Tuning a nanobody against a bAvd-like domain-containing protein

The target, a bAvd-like domain-containing protein: MTMSPEGAPRQRGLVLLNKAEKLIIDLAPTIDKVPKHQRYRYAARLEDALWDLVARIIEAVASGQKSKIYRIEEQLRFIHSLLRHGAERKLVRPARVGEAAQQLREIGAMIGAWRKRLQ

The starting binder, a nanobody: DVQLVESGGGLVQAGGSLRLSCAASGFTFDVYAMYWGRQAPGKGREWVSGILGERGMKAYAKSVKGRFTISRDNAKNTLYLQMNNLKPEDTALYYCARAVAGPDLQLYWGQGTQVTVSS

Here is the predicted structure of the unmutated complex.
Amino acid sequence: MTMSPEGAPRQRGLVLLNKAEKLIIDLAPTIDKVPKHQRYRYAARLEDALWDLVARIIEAVASGQKSKIYRIEEQLRFIHSLLRHGAERKLVRPARVGEAAQQLREIGAMIGAWRKRLQ
Amino acid sequence: DVQLVESGGGLVQAGGSLRLSCAASGFTFDVYAMYWGRQAPGKGREWVSGILGERGMKAYAKSVKGRFTISRDNAKNTLYLQMNNLKPEDTALYYCARAVAGPDLQLYWGQGTQVTVSS
């Protein structure tokens, strides 16, 4: 059996991971609809960026280091930029960008709270 | 109680292959995202691969893409990592982890299985 030895749950890390996974699931239909000529240039890059967000969250939870939290914040900004680029290129509907941006803001707010606890 | 037990590690020459297993119990395996991570001596923990429960979407760290394959057998409650074309830099303790959904706030990790790749 593997459980955290902490007296209180580490909700910020676990909830963050769940929200990043949901973002991937919610964007999957959009990624699947990207035209063939943009699959490697855009769709694959967006999908990789979303999974890199997951990877950065896992690494931050495992280490507890503030530097790893900053890497998550960097990735959130990058994903947002990719979504805006997609909307400008008409590869992602603007409404989908708005929905994803809200999800990114929720993750960002949790990152801020987590960072404050590490002070 | 949630349990994750990794196996299949060992000593292998560069270019070789290994298949890791993670036996899971104490939860409804098929609905949870599962992850492989690793920790090499003197380095922080690194995300290696993930597989989502609902859609079976898979992803890999850049360093292992094309060489490693994640899979799951929901009937056997087992997660797998097929590792091909192994390199000395793949030497690490490999562990599986369960993503958490809903109010379960604990992060579950296995004990790990050692993979050592000689040149």

Every structure and binding effect described here is computed, and none is measured. Numbering runs sequentially along each chain, not by an antibody scheme.

The starting site is a helical surface with a hydrophobic center. Binder W47 lies against target W51, A55 and I58, while binder Y35 covers target V54 and I58 and hydrogen-bonds to target E21. Binder K65 forms a salt bridge with target D48. Each mutant is made from, and compared with, the baseline, meaning the best design so far. All mutations are in the binder.

If a mutant with A33->Y and G50->L were built, would it outbind the baseline?

Result: Probably not; it is predicted to fall short. Binder A33 only grazes target E21, as G50 does target W51. The mutant has no reliable pose, so crowding by the larger side chains is only an inference.

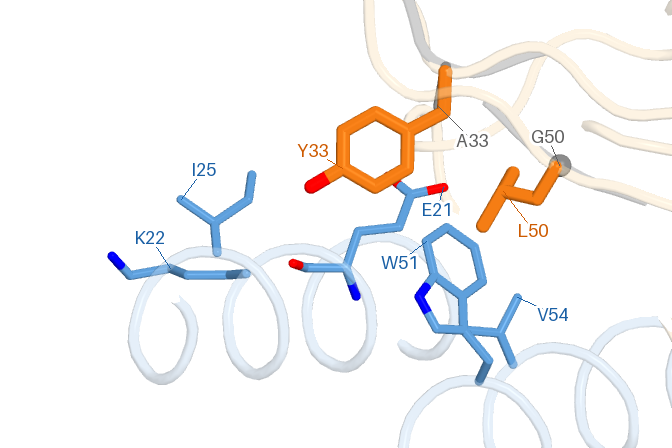
A33->Y and G50->L, overlaid on the baseline pose near target E21 and W51, with old side chains gray, new ones orange and target residues blue. In every panel, a dashed line is a polar contact in that particular model; a bond that most other predictions lack is treated as absent in the text.

Do G50->Y, L52->I and E54->L together improve or spoil binding?

Result: They are predicted to spoil it. In CDR2, L52 rests against target E21, I25 and W51, while G50 and E54 make little contact. No dependable pose emerges; reshaping the leucine or adding bulk at position 50 could be responsible.

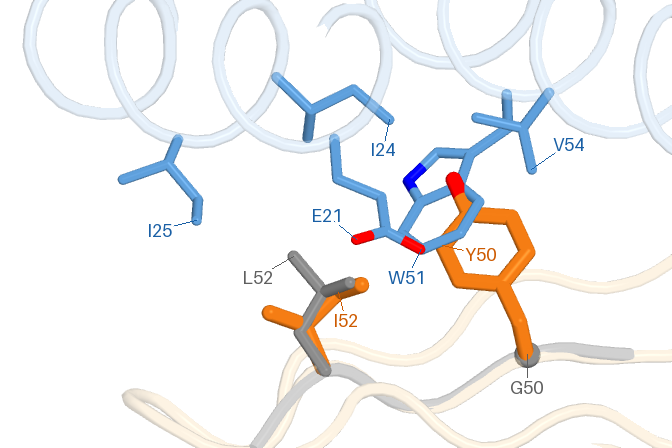
L52->I and G50->Y, overlaid on the baseline pose near target E21, I25 and W51.

Does V100->L improve or worsen binding?

Result: It worsens predicted binding. V100, in CDR3, merely brushes target L14, and the mutant cannot be placed with confidence. The contacts do not explain why one extra carbon hurts.

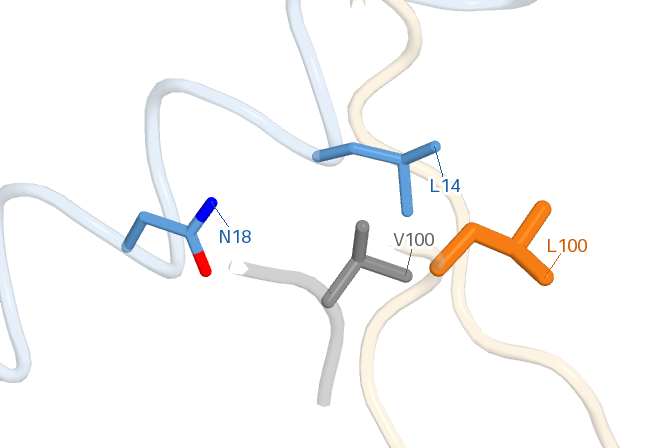
V100->L, overlaid on the baseline pose near target L14 and N18.

Is binding enhanced by Y35->N with K58->F?

Result: No, it is expected to diminish. Binder K58 hardly reaches target W51, whereas Y35 supplies both packing and a hydrogen bond. The new pose is uncertain, but asparagine is probably too short to do both jobs.

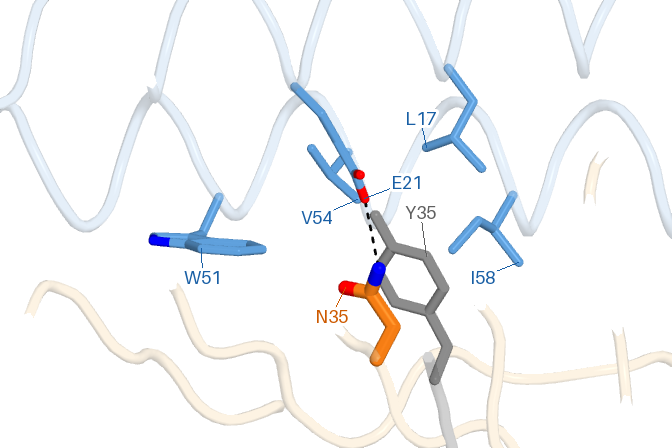
Y35->N beside target E21, V54 and I58.

Does Q106->E make the association less stable?

Result: No, the modelled association becomes more stable, and this mutant becomes the baseline. In CDR3, Q106 skims target M3 and S4, while E106 skims target V61. Binder framework residue W109 gains packing against target I58, so the benefit may be indirect.

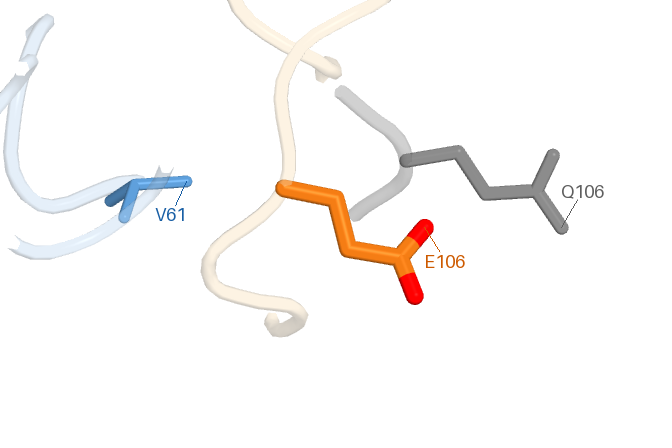
Q106->E near target V61, with the earlier binder overlaid on the mutant's pose.

What are Y35->S and A59->V likely to do to binding?

Result: Diminish it greatly, by prediction. In the baseline, binder Y35 touches target L17, V54 and I58 and bonds to E21, while binder A59 sits against target W51. The mutant has no trustworthy pose. Losing the tyrosine is again a plausible cause, though valine may also crowd the target tryptophan.

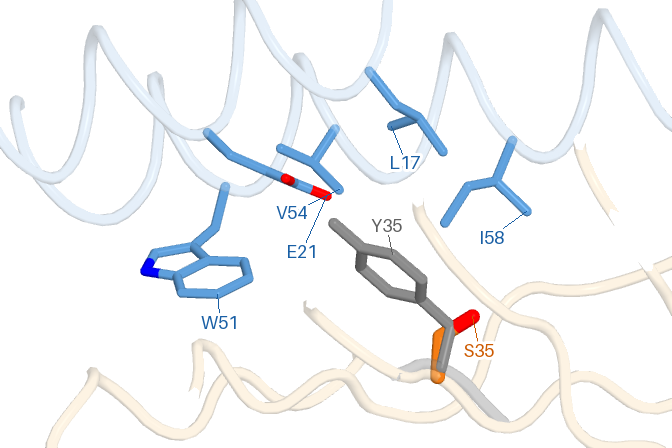
Y35->S, overlaid on the baseline pose near target L17, E21, V54 and I58.

Would a mutant carrying A99->Y and V100->M beat the baseline?

Result: Probably not; its computed binding is weaker. Binder A99 lightly touches target L17, and V100 has no lasting contact. The larger pair may not fit this part of CDR3, but there is no reliable pose to confirm that.

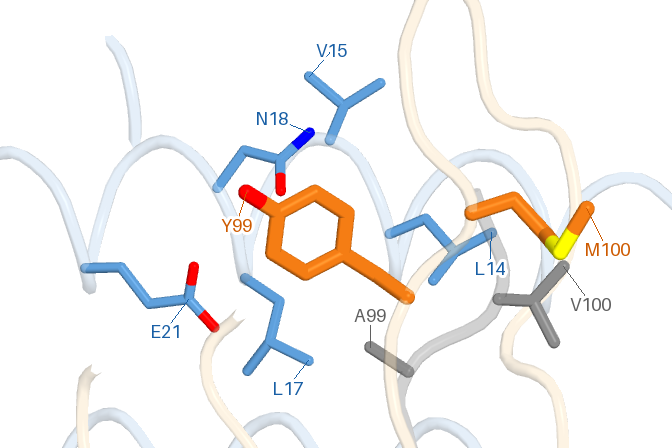
A99->Y and V100->M near target L14, V15 and L17.

Do M57->L, D104->M and L107->R tend to improve or spoil binding?

Result: They are predicted to spoil it badly. Binder M57 lies against target I24, I25 and A28, binder L107 meets target I58 and V61, and D104 has no steady partner. The mutant's placement is unresolved. Putting charged arginine on a hydrophobic patch is one suspect among three simultaneous changes.

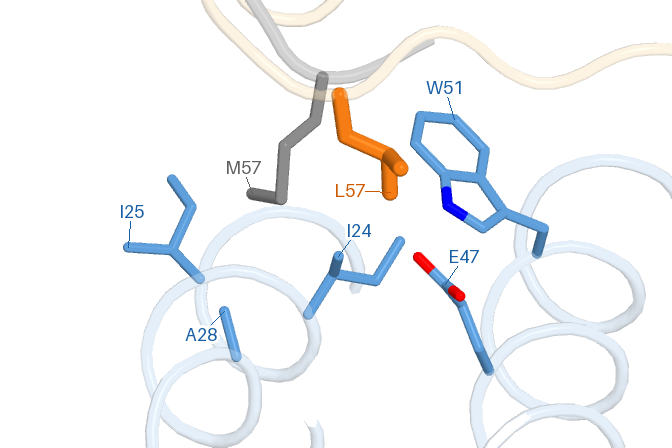
M57->L, overlaid on the baseline pose near target I24, I25 and A28.

Do A33->S and L105->P improve or worsen binding?

Result: They improve predicted binding, and both are carried forward. Binder A33 simply rests against target E21, whereas serine, with its small hydroxyl group, hydrogen-bonds to it. Binder L105 contacts target W114, while P105 also reaches L16 and V61. The pose shifts: binder Y32 meets target E6, binder D104 forms a salt bridge with target R117, and binder Y35 leaves target V54. Either mutation, or both, could account for the gain.

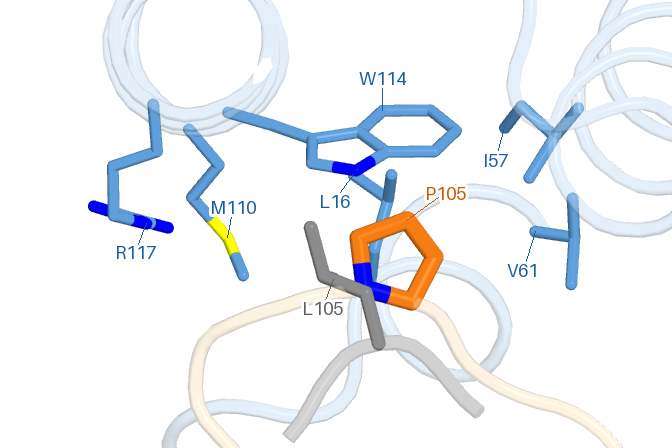
L105->P near target L16, V61, W114 and R117.

Is binding enhanced by F27->R, L52->Y and A99->L?

Result: No, it is expected to fall sharply. Binder F27 scarcely touches target E6, but L52 already fits against target E21, I25 and W51, and A99 against target L17. Enlarging those two may overfill the interface, although no convincing pose shows this.

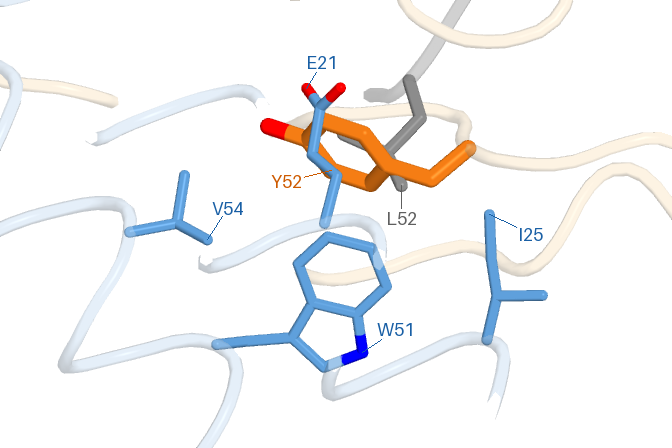
L52->Y near target E21, I25 and W51.

Do K58->T, A99->P and A101->D make the association less stable?

Result: No, the modelled association becomes far more stable, and all three join the baseline. Binder P99 keeps alanine's contact with target L17 and adds G13 and L14 in the adjoining target loop. Where A101 only grazes target V15, D101 lies against target R12 and hydrogen-bonds to the backbone of G13. Binder position 58 has no steady contact before or after.

Binder V31 and Y32 also settle onto this loop, while contacts with target E6, L16 and R117 are lost. Engaging the loop probably explains the gain, perhaps helped by proline stiffening CDR3, but no mutation is tested alone.

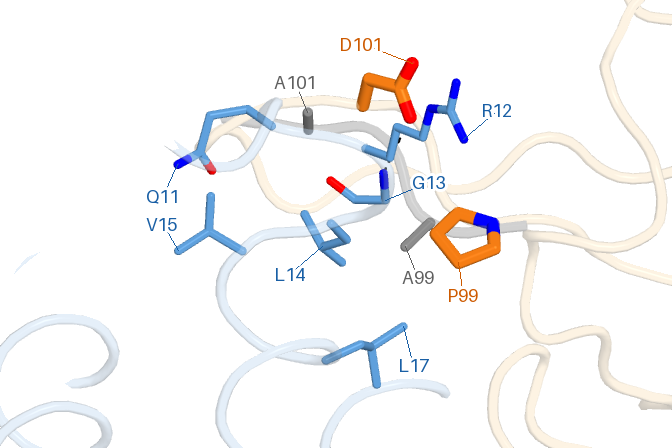
A101->D and A99->P near target R12, G13, L14 and L17.

What are D101->N and G102->Q likely to do to binding?

Result: Greatly diminish it, according to the prediction. The backbone of binder G102 hydrogen-bonds to the backbones of target G13 and V15. Q102 loses those bonds, and N101 loses aspartate's bond to G13. Binder V31 and Y32 also release their holds on target R12 and G13. The salt bridge from binder D104 to target R117 returns but evidently cannot compensate.

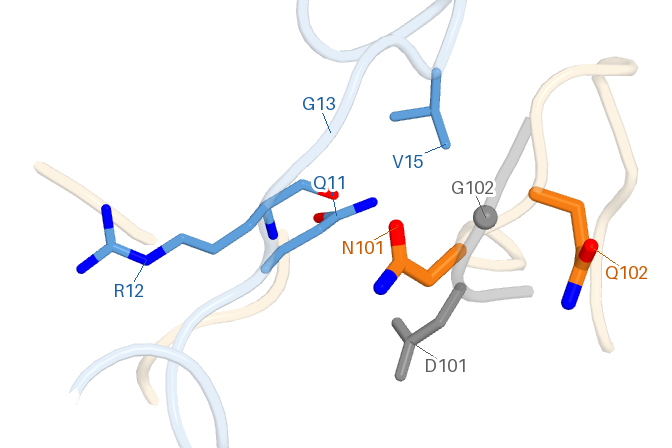
D101->N and G102->Q near target R12, G13 and V15.

If built, would a mutant with R55->Q and G102->R outbind the baseline?

Result: Probably not; it is predicted to fall far short. Binder Q55 sits more firmly on target I25 than R55 does, but R102 only skims the target loop and lacks glycine's backbone bonds. That loss seems to outweigh new packing elsewhere, on target W51, W114 and R117.

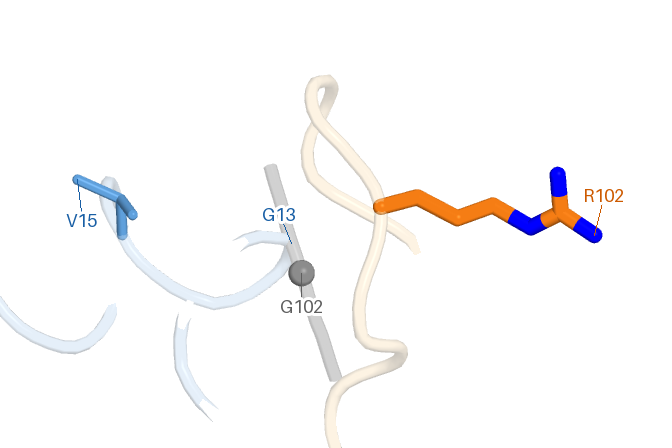
G102->R near target G13 and V15.

Does V31->D tend to improve or spoil binding?

Result: Seemingly neither; predicted binding is about the same, and the baseline keeps valine. Both side chains at this CDR1 position lean on target R12. Aspartate gains no salt bridge, a reminder that neighboring opposite charges do not guarantee one.

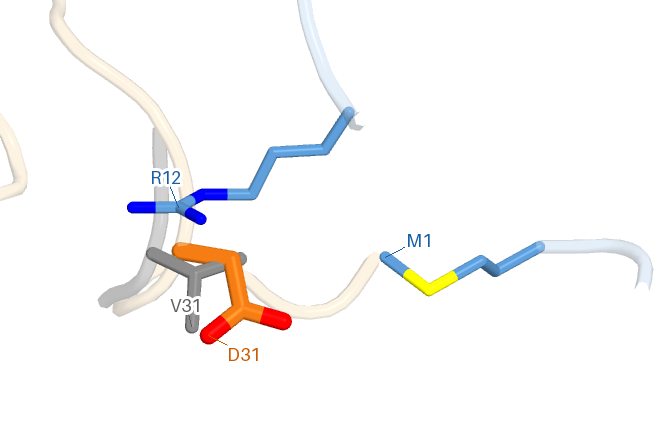
V31->D near target M1 and R12.

Do R55->N and D101->Y improve or worsen binding?

Result: They worsen computed binding severely. Binder position 55 stays in marginal contact with target I25. Y101 lies against target Q11 and L14, giving up aspartate's contact with R12 and its bond to G13. Binder V31, Y32 and P99 lose loop contacts too, suggesting that aromatic bulk cannot replace the short polar anchor.

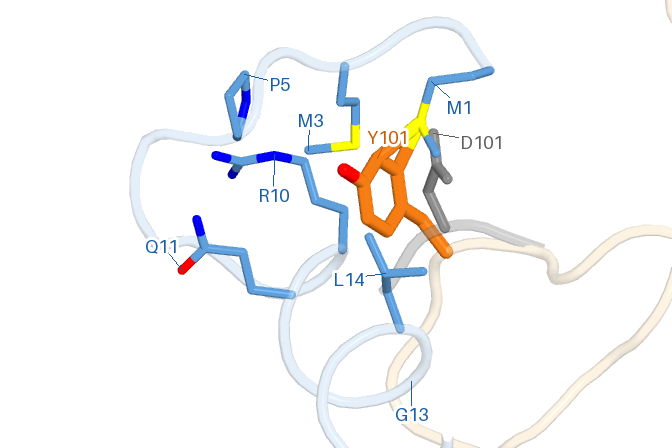
D101->Y near target Q11, G13 and L14.

Is binding enhanced by G102->I?

Result: No, it is predicted to diminish. The backbone bonds to target G13 and V15 disappear, and the pose shifts. Binder R98 gains a salt bridge with target E6, but binder D101 comes close to that same negative charge. This single mutation isolates the value of glycine, whose small size and backbone freedom probably let the two chains pair.

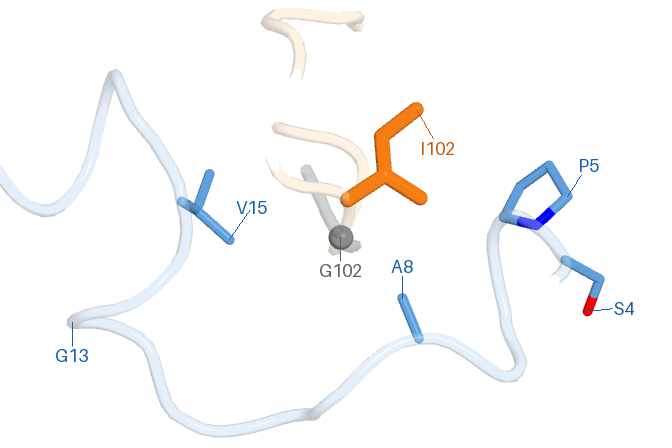
G102->I near target G13 and V15.

The best design overall carries A33->S, K58->T, A99->P, A101->D, L105->P and Q106->E. It is predicted to bind far better than the start, with a confidently modelled interface.

Its sequence: DVQLVESGGGLVQAGGSLRLSCAASGFTFDVYSMYWGRQAPGKGREWVSGILGERGMTAYAKSVKGRFTISRDNAKNTLYLQMNNLKPEDTALYYCARPVDGPDPELYWGQGTQVTVSS

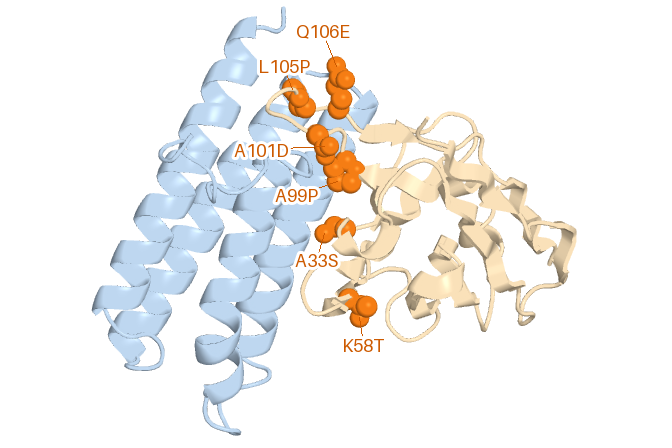
The whole final complex, with the target pale blue, the binder pale orange and side chains that differ from the start as orange spheres.

Against this target, the predictions favor a binder that covers the hydrophobic helical surface and also grips the neighboring loop. On the helices, aromatic or aliphatic side chains at binder Y35, W47, L52, A59, L107 and W109 cover the patch around target W51 and I58, and binder P105 meets target W114. Hydroxyl groups on binder S33 and Y35 suit target E21, while positive binder K65 pairs with target D48.

At the target loop, the predictions favor compact binder residues: proline at 99, aspartate at 101 and glycine at 102, the last two hydrogen-bonding to the target backbone. They disfavor replacing that glycine or putting leucine at 100. Less certainly, because the mutations come in combinations, they disfavor shrinking Y35, replacing L52 or D101, putting a charge at 107, and adding large side chains at 33, 50 or 99. Extra packing elsewhere is not predicted to repay the loss of backbone hydrogen bonds at the loop.